# Varying a minibinder against ribosomal protein bL12

The target is large ribosomal subunit protein bL12.

Target sequence: MAISKEDVLEYISNLSVLELSELVKEFEEKFGVSAAPVMVAGGAVAGGAVAAAEEKTEFDIVLTDGGAKKIEVIKIVRALTGLGLKEAKDAVEQTPSTLKEGVAKAEAEEAKKQLEEAGAKVELK

Starting binder: SHPRGAIVALMVRALRASPRAMRRMLRLVARIRRAMEASPTGRPSERQAAEHKRDMRQIMRDALDERARQ

Folding the sequences together gives this model.
Amino acid sequence: MAISKEDVLEYISNLSVLELSELVKEFEEKFGVSAAPVMVAGGAVAGGAVAAAEEKTEFDIVLTDGGAKKIEVIKIVRALTGLGLKEAKDAVEQTPSTLKEGVAKAEAEEAKKQLEEAGAKVELK
Amino acid sequence: SHPRGAIVALMVRALRASPRAMRRMLRLVARIRRAMEASPTGRPSERQAAEHKRDMRQIMRDALDERARQ
Repeated sequence: MAISKEDVLEYISNLSVLELSELVKEFEEKFGVSAAPVMVAGGAVAGGAVAAAEEKTEFDIVLTDGGAKKIEVIKIVRALTGLGLKEAKDAVEQTPSTLKEGVAKAEAEEAKKQLEEAGAKVELK
Repeated sequence: SHPRGAIVALMVRALRASPRAMRRMLRLVARIRRAMEASPTGRPSERQAAEHKRDMRQIMRDALDERARQ
């Protein structure tokens, strides 16, 4: 009877594109399509009220410029993202590009530091 | 195999128990919805879906690990 962590992860892995879309809609229903903008009229808009939390706990790592030492930046991008060489090279050359999303503050700052040390320009959003 | 409803219910309970996990999931959900709206077919591509599932797995792994410690 008990559903394990691995059962949940396997379920997610096996979702088709259609099933993923349906699951997303179900989550929107369960957690609040009410985070929709219409709630603005009656209260804090900001489903972006998440943005009003003064301490962000998750960041998106955006590479804004690959810099002069692209090979070093590509190596760091591969380590951070697990991308293949071609994909990492494309990400470094086609700036601005988002390298990772939803990264914890400490991890995001470490990644930014590594990339800037290689000469890249990075933004945490 | 396990019923979908039971798996989804566990996911919901784990997310509701962790404000951080809930926020991560809602951000991901919003990203997926925007991708669907931008798509000519109304669905993400296979590659996008794989990336979304990877992110969703990580969120759920972290949430379920947190729940197990409680």

All structures and binding effects here are predictions from computer-modelled interfaces, not measurements.

## A49→T and M60→R

Evaluate A49→T with M60→R: better binder, worse binder, or equivalent?

Result: A far worse binder, as predicted.

In the binder's third helix, A49 grazes target V17 and L20, while M60 rests against target I12. The variant cannot be placed reliably. Burying arginine's charge against a hydrophobic surface is a plausible cause, though T49 may contribute.

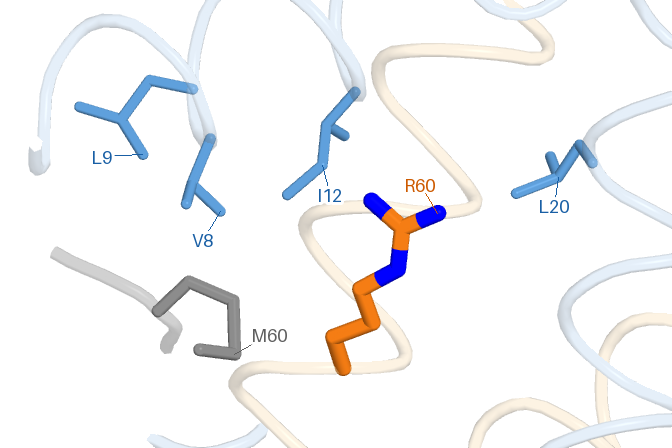
M60→R overlaid on the parent's pose near target V8, L9 and I12, with the old side chain gray, the new orange and target residues blue. Here and below, any dashes link polar atoms that lie close in one sampled model; a bond that most other predictions lack is treated as absent in the text.

## V8→I and R27→K

Do you think V8→I with R27→K pushes predicted affinity up or down?

Result: Neither direction, it seems.

The larger isoleucine keeps target L23 and reaches E26 and K30, while lysine preserves the salt bridge to target D60. Both substitutions conserve their chemistry, which may explain the tie. The parent sequence stays.

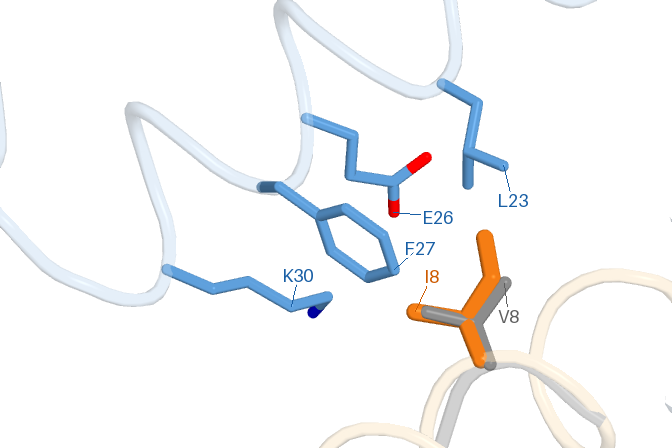
V8→I near target L23, E26 and K30, with the old binder overlaid on the new pose.

## H2→P and V29→L

With H2→P and V29→L, is binding tightened or loosened?

Result: Tightened, by the look of the prediction.

In the binder's opening loop, proline stays against target I3 and D7 but gives up histidine's hydrogen bond. In helix 2, leucine keeps target V24 and F27 and leaves the charged E28. A more hydrophobic fit may help, but neither substitution is tested alone. Both enter the parent sequence.

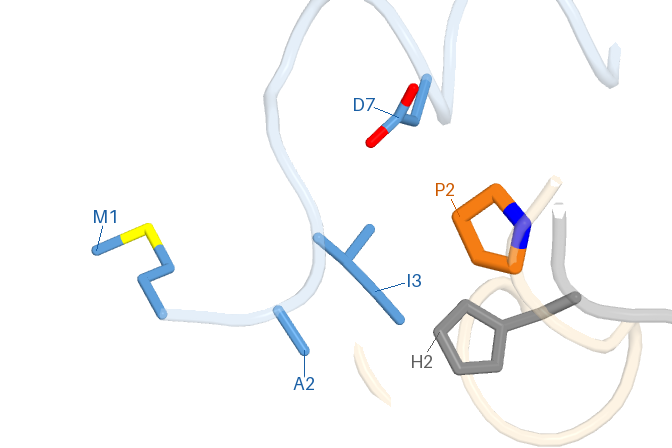
H2→P beside target I3 and D7.

## R43→L and H52→F

Would R43→L with H52→F help or hurt the interaction?

Result: Help, according to the prediction.

Binder loop residue 43 moves from target V17 to L18. In helix 3, phenylalanine settles against target L20, which histidine only brushed. Nonpolar side chains plausibly suit this greasy patch, and both are carried forward.

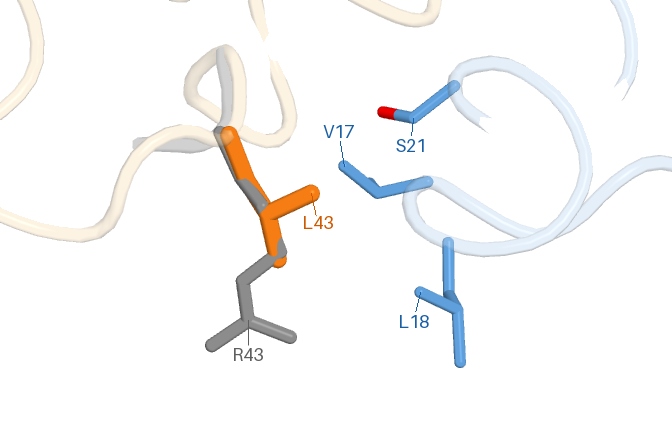
R43→L overlaid near target V17, L18 and S21.

## A49→S and L64→Y

Do A49→S and L64→Y make a better, worse or equivalent binder?

Result: A worse binder in the model.

The polar serine only skims target V17, where alanine sat snugly. Tyrosine keeps target K5 but loses leucine's contact with V8. Helix 3 seems to lose hydrophobic packing at both ends, and the variant is dropped.

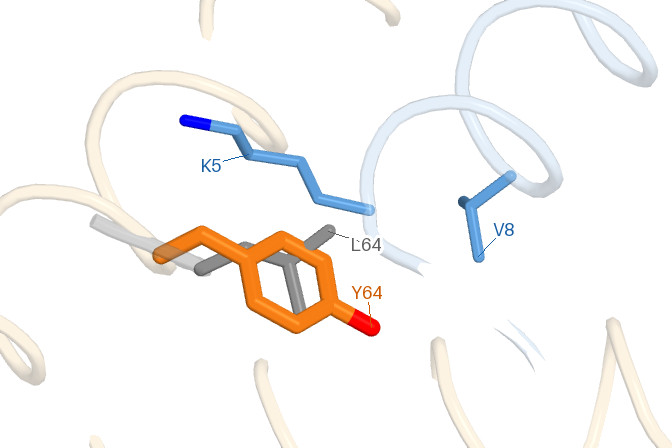
L64→Y overlaid beside target K5 and V8.

## M11→Y, L15→F and L26→F

Which way would you expect M11→Y, L15→F and L26→F to push affinity?

Result: Far down, the prediction says.

In the parent sequence, M11 nestles among target V8, Y11, I12 and F27, and both leucines meet target F31. No dependable pose emerges for the variant. These aromatic rings may be too bulky together, though none can be singled out.

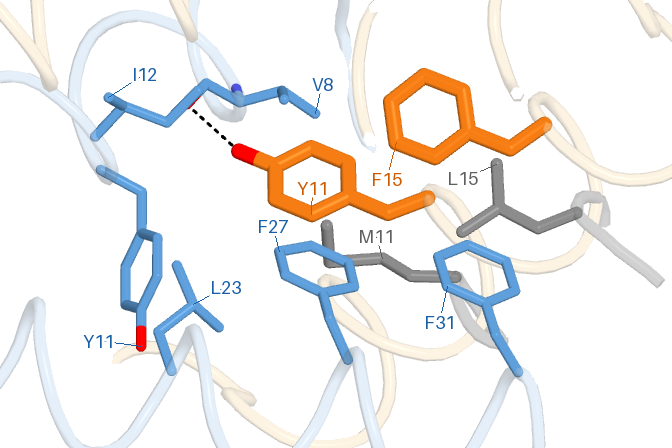
M11→Y and L15→F among target V8, Y11, I12, F27 and F31.

## A6→S and L15→T

With A6→S and L15→T, is modelled binding tightened or loosened?

Result: Seemingly neither.

Serine has less contact with target I3 than alanine did, while threonine still reaches target F31. Binder L26 loses F31 as binder M25 picks it up, so the shifts may cancel. Neither substitution is kept.

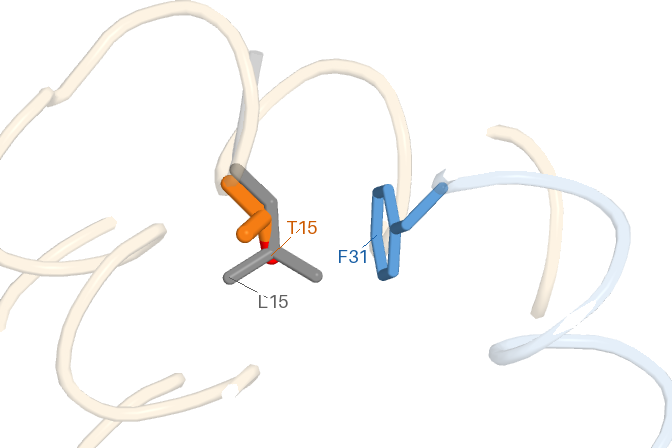
L15→T overlaid next to target F31.

## V8→H and R33→T

Would V8→H with R33→T help or hurt?

Result: Hurt, by the computed ranking.

Histidine retains valine's contacts with target Y11 and L23 and adds hydrogen bonds to Y11 and E26, but binder R4 loses its own bond to Y11. Threonine replaces the salt bridge to target E28 with a hydrogen bond. The new polar contacts apparently fail to repay those they displace.

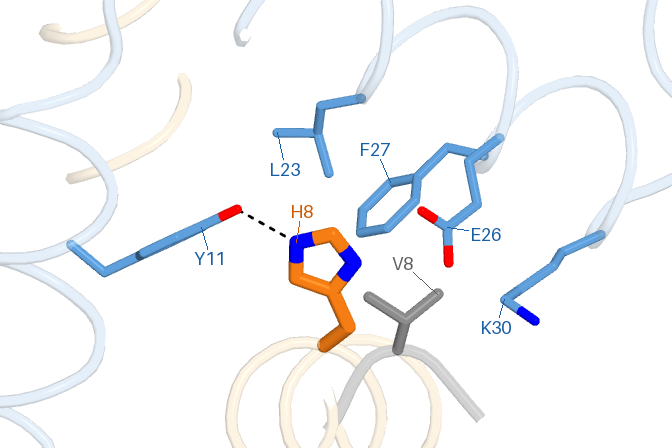
V8→H near target Y11, L23 and E26.

## A6→Q and L43→P

Evaluate A6→Q with L43→P: better, worse or equivalent?

Result: A worse predicted binder.

Glutamine meets target I3 as alanine did, and loop residue 43 shifts from target L18 to V17. Proline may constrain the loop awkwardly, but the contacts offer no clear explanation. The parent sequence stands.

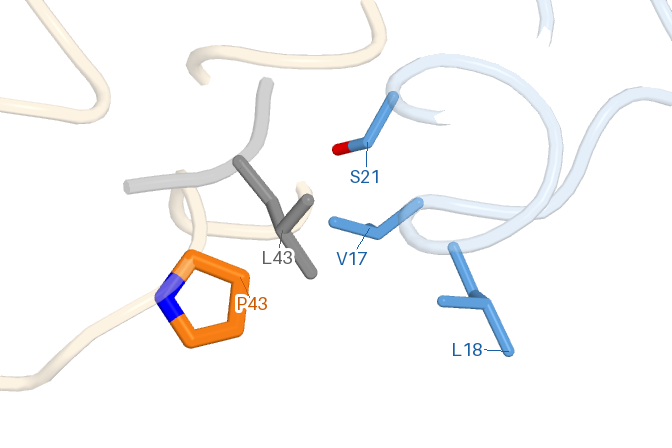
L43→P beside target V17, L18 and S21.

## L29→V and R31→L

In your view, do L29→V and R31→L move predicted affinity up or down?

Result: Neither direction, it seems.

The pose shifts, and valine keeps target F27 while trading V24 for E28. Binder R31 only grazed target T98 and E101, and leucine finds no steady partner. The tie cautions against crediting L29 alone for the earlier gain. Neither substitution is adopted.

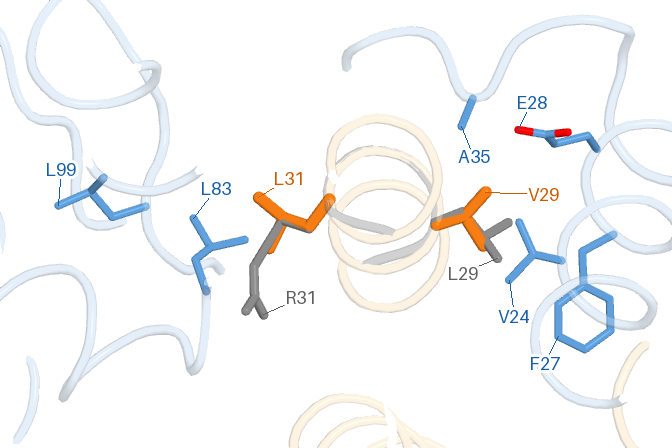
L29→V and R31→L overlaid, with target V24, F27, E28 and L99.

## E46→S and D55→I

Do E46→S and D55→I tighten or loosen binding?

Result: Seemingly neither, in the model.

The shorter serine nearly lets go of target V17. Isoleucine reaches target T98 and E101, where aspartate had no lasting contact. Gain and loss may balance, and the parent sequence is unchanged.

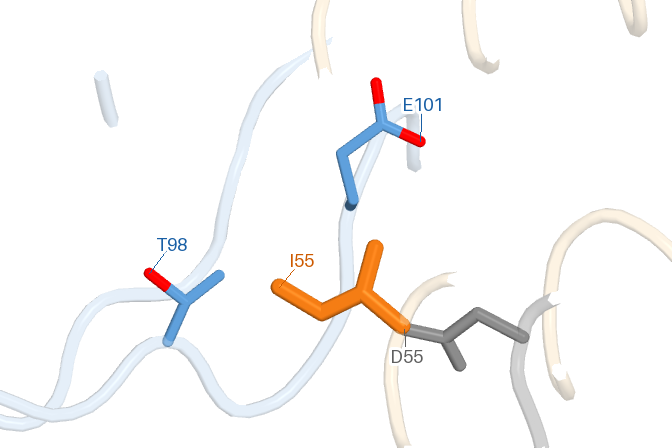
D55→I beside target T98 and E101.

## V12→I and R67→A

Would V12→I with R67→A help or hurt the predicted interaction?

Result: Neither, really.

Isoleucine lies against target F27, K30 and F31 just as valine does, so its extra carbon seems tolerated without benefit. Binder position 67 has no stable target contact either way. The variant is set aside.

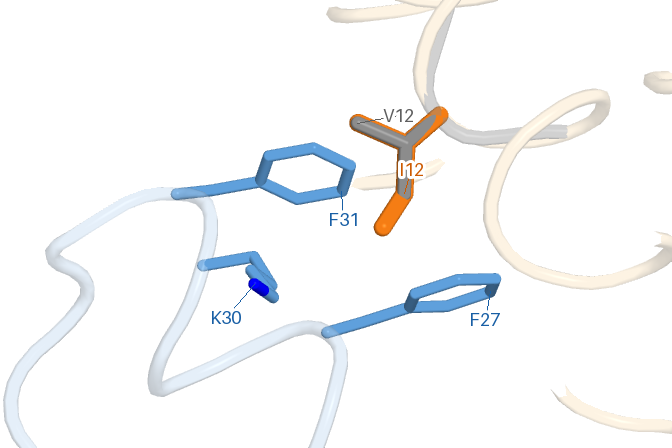
V12→I overlaid against target F27, K30 and F31.

## P2→D, A6→M and V8→F

Is a binder with P2→D, A6→M and V8→F better, worse or equivalent?

Result: Worse, by prediction.

Aspartate loses proline's contacts with target I3 and D7, perhaps repelled by D7's charge. Methionine keeps target I3. Phenylalanine leaves target Y11 and spreads across L23, E26, F27 and K30. Binder R4 loses its hydrogen bond and salt bridge, suggesting, as with histidine, that a ring at position 8 disturbs it.

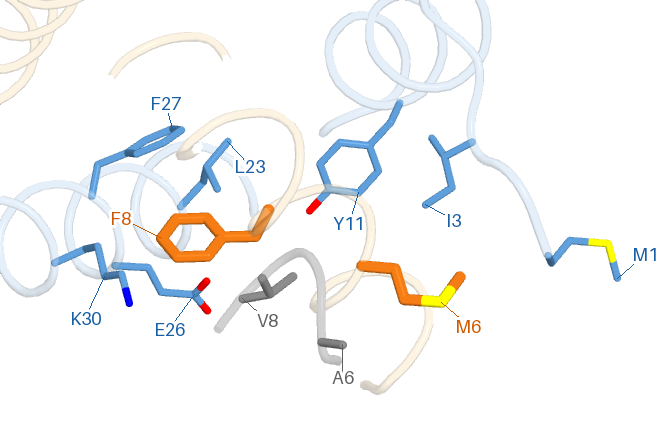
V8→F and A6→M with target I3, Y11, L23, E26 and F27.

## R16→V, M25→W and R31→N

What is your guess for R16→V, M25→W and R31→N: affinity up or down?

Result: Up, as computed.

Where methionine met target F27, tryptophan spans F27 and F31. Valine gives up arginine's hydrogen bond to the backbone of target K30, and asparagine has no steady partner. Elsewhere, binder R24 and D55 gain salt bridges to target D60 and K125, respectively. Broader aromatic packing is a plausible contributor, though not isolated. All three substitutions join the parent sequence.

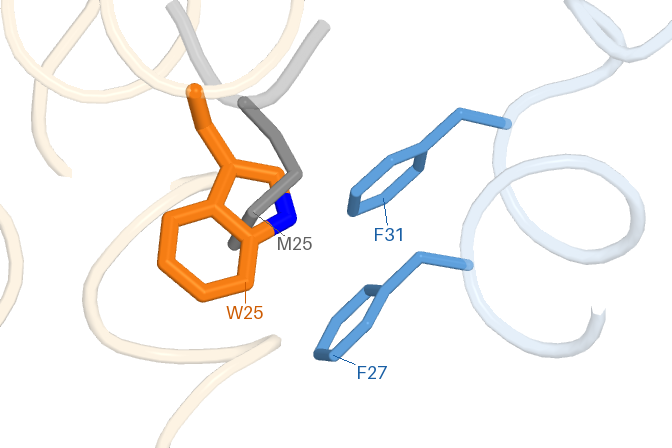
M25→W beside target F27 and F31.

## R4→W and P44→T

With R4→W and P44→T, is binding tightened or loosened?

Result: Greatly loosened, by the look of the model.

Tryptophan touches target Y11, E22 and L23 but forfeits arginine's hydrogen bond to Y11 and salt bridge to E26. Threonine scarcely reaches target V17, where proline rested. Salt bridges to target D60 also vanish, so the damage appears to spread beyond the substituted sites.

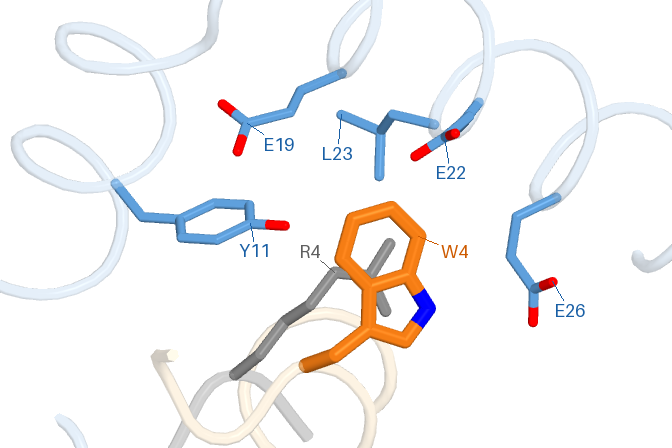
R4→W near target Y11, E22, L23 and E26.

## W25→M and N31→R

Would W25→M with N31→R help or hurt?

Result: Hurt, the model predicts.

The pose shifts, and methionine holds neither target F27 nor F31. Binder position 31 lacks a steady contact in either form. This points toward tryptophan's packing as the useful feature, although the two positions again change together. The parent sequence is retained.

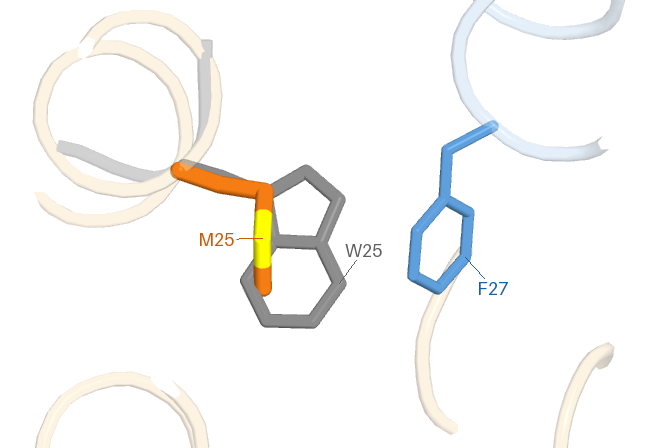
W25→M overlaid next to target F27.

## What bL12 wants from a binder

The best design carries H2→P, R16→V, M25→W, V29→L, R31→N, R43→L and H52→F, and its predicted binding ranks far above the start.

Final binder: SPPRGAIVALMVRALVASPRAMRRWLRLLANIRRAMEASPTGLPSERQAAEFKRDMRQIMRDALDERARQ

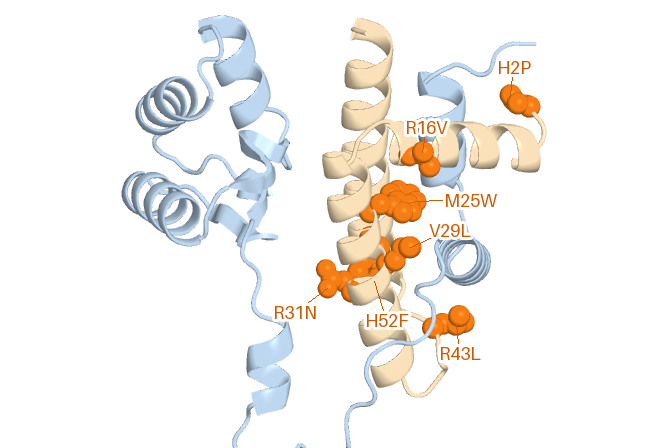
The final complex, with the target pale blue, the binder pale orange and side chains that differ from the start as orange spheres.

The predictions favor hydrophobic coverage of the target's helices. Binder I7, L10, M11, M60 and L64 cover the patch around target V8 and I12. Binder V12, L15, W25 and L26 surround target F27 and F31, with a broad aromatic apparently welcome at 25. Binder L43, P44 and F52 meet target V17 and L20.

Around that core, the favored design pairs charges: binder R4 with target E26, R33 with target E28, and R24 and R27 with target D60. Position 8 seems best kept aliphatic, and conservative swaps at 12 and 27 look neutral.

Because substitutions come in groups, the warnings are inferences. The predictions disfavor charge at binder position 60, rings at 8, simultaneous aromatics at 11, 15 and 26, more polar residues at 49 and 64, and trading R4's polar bonds for bulk.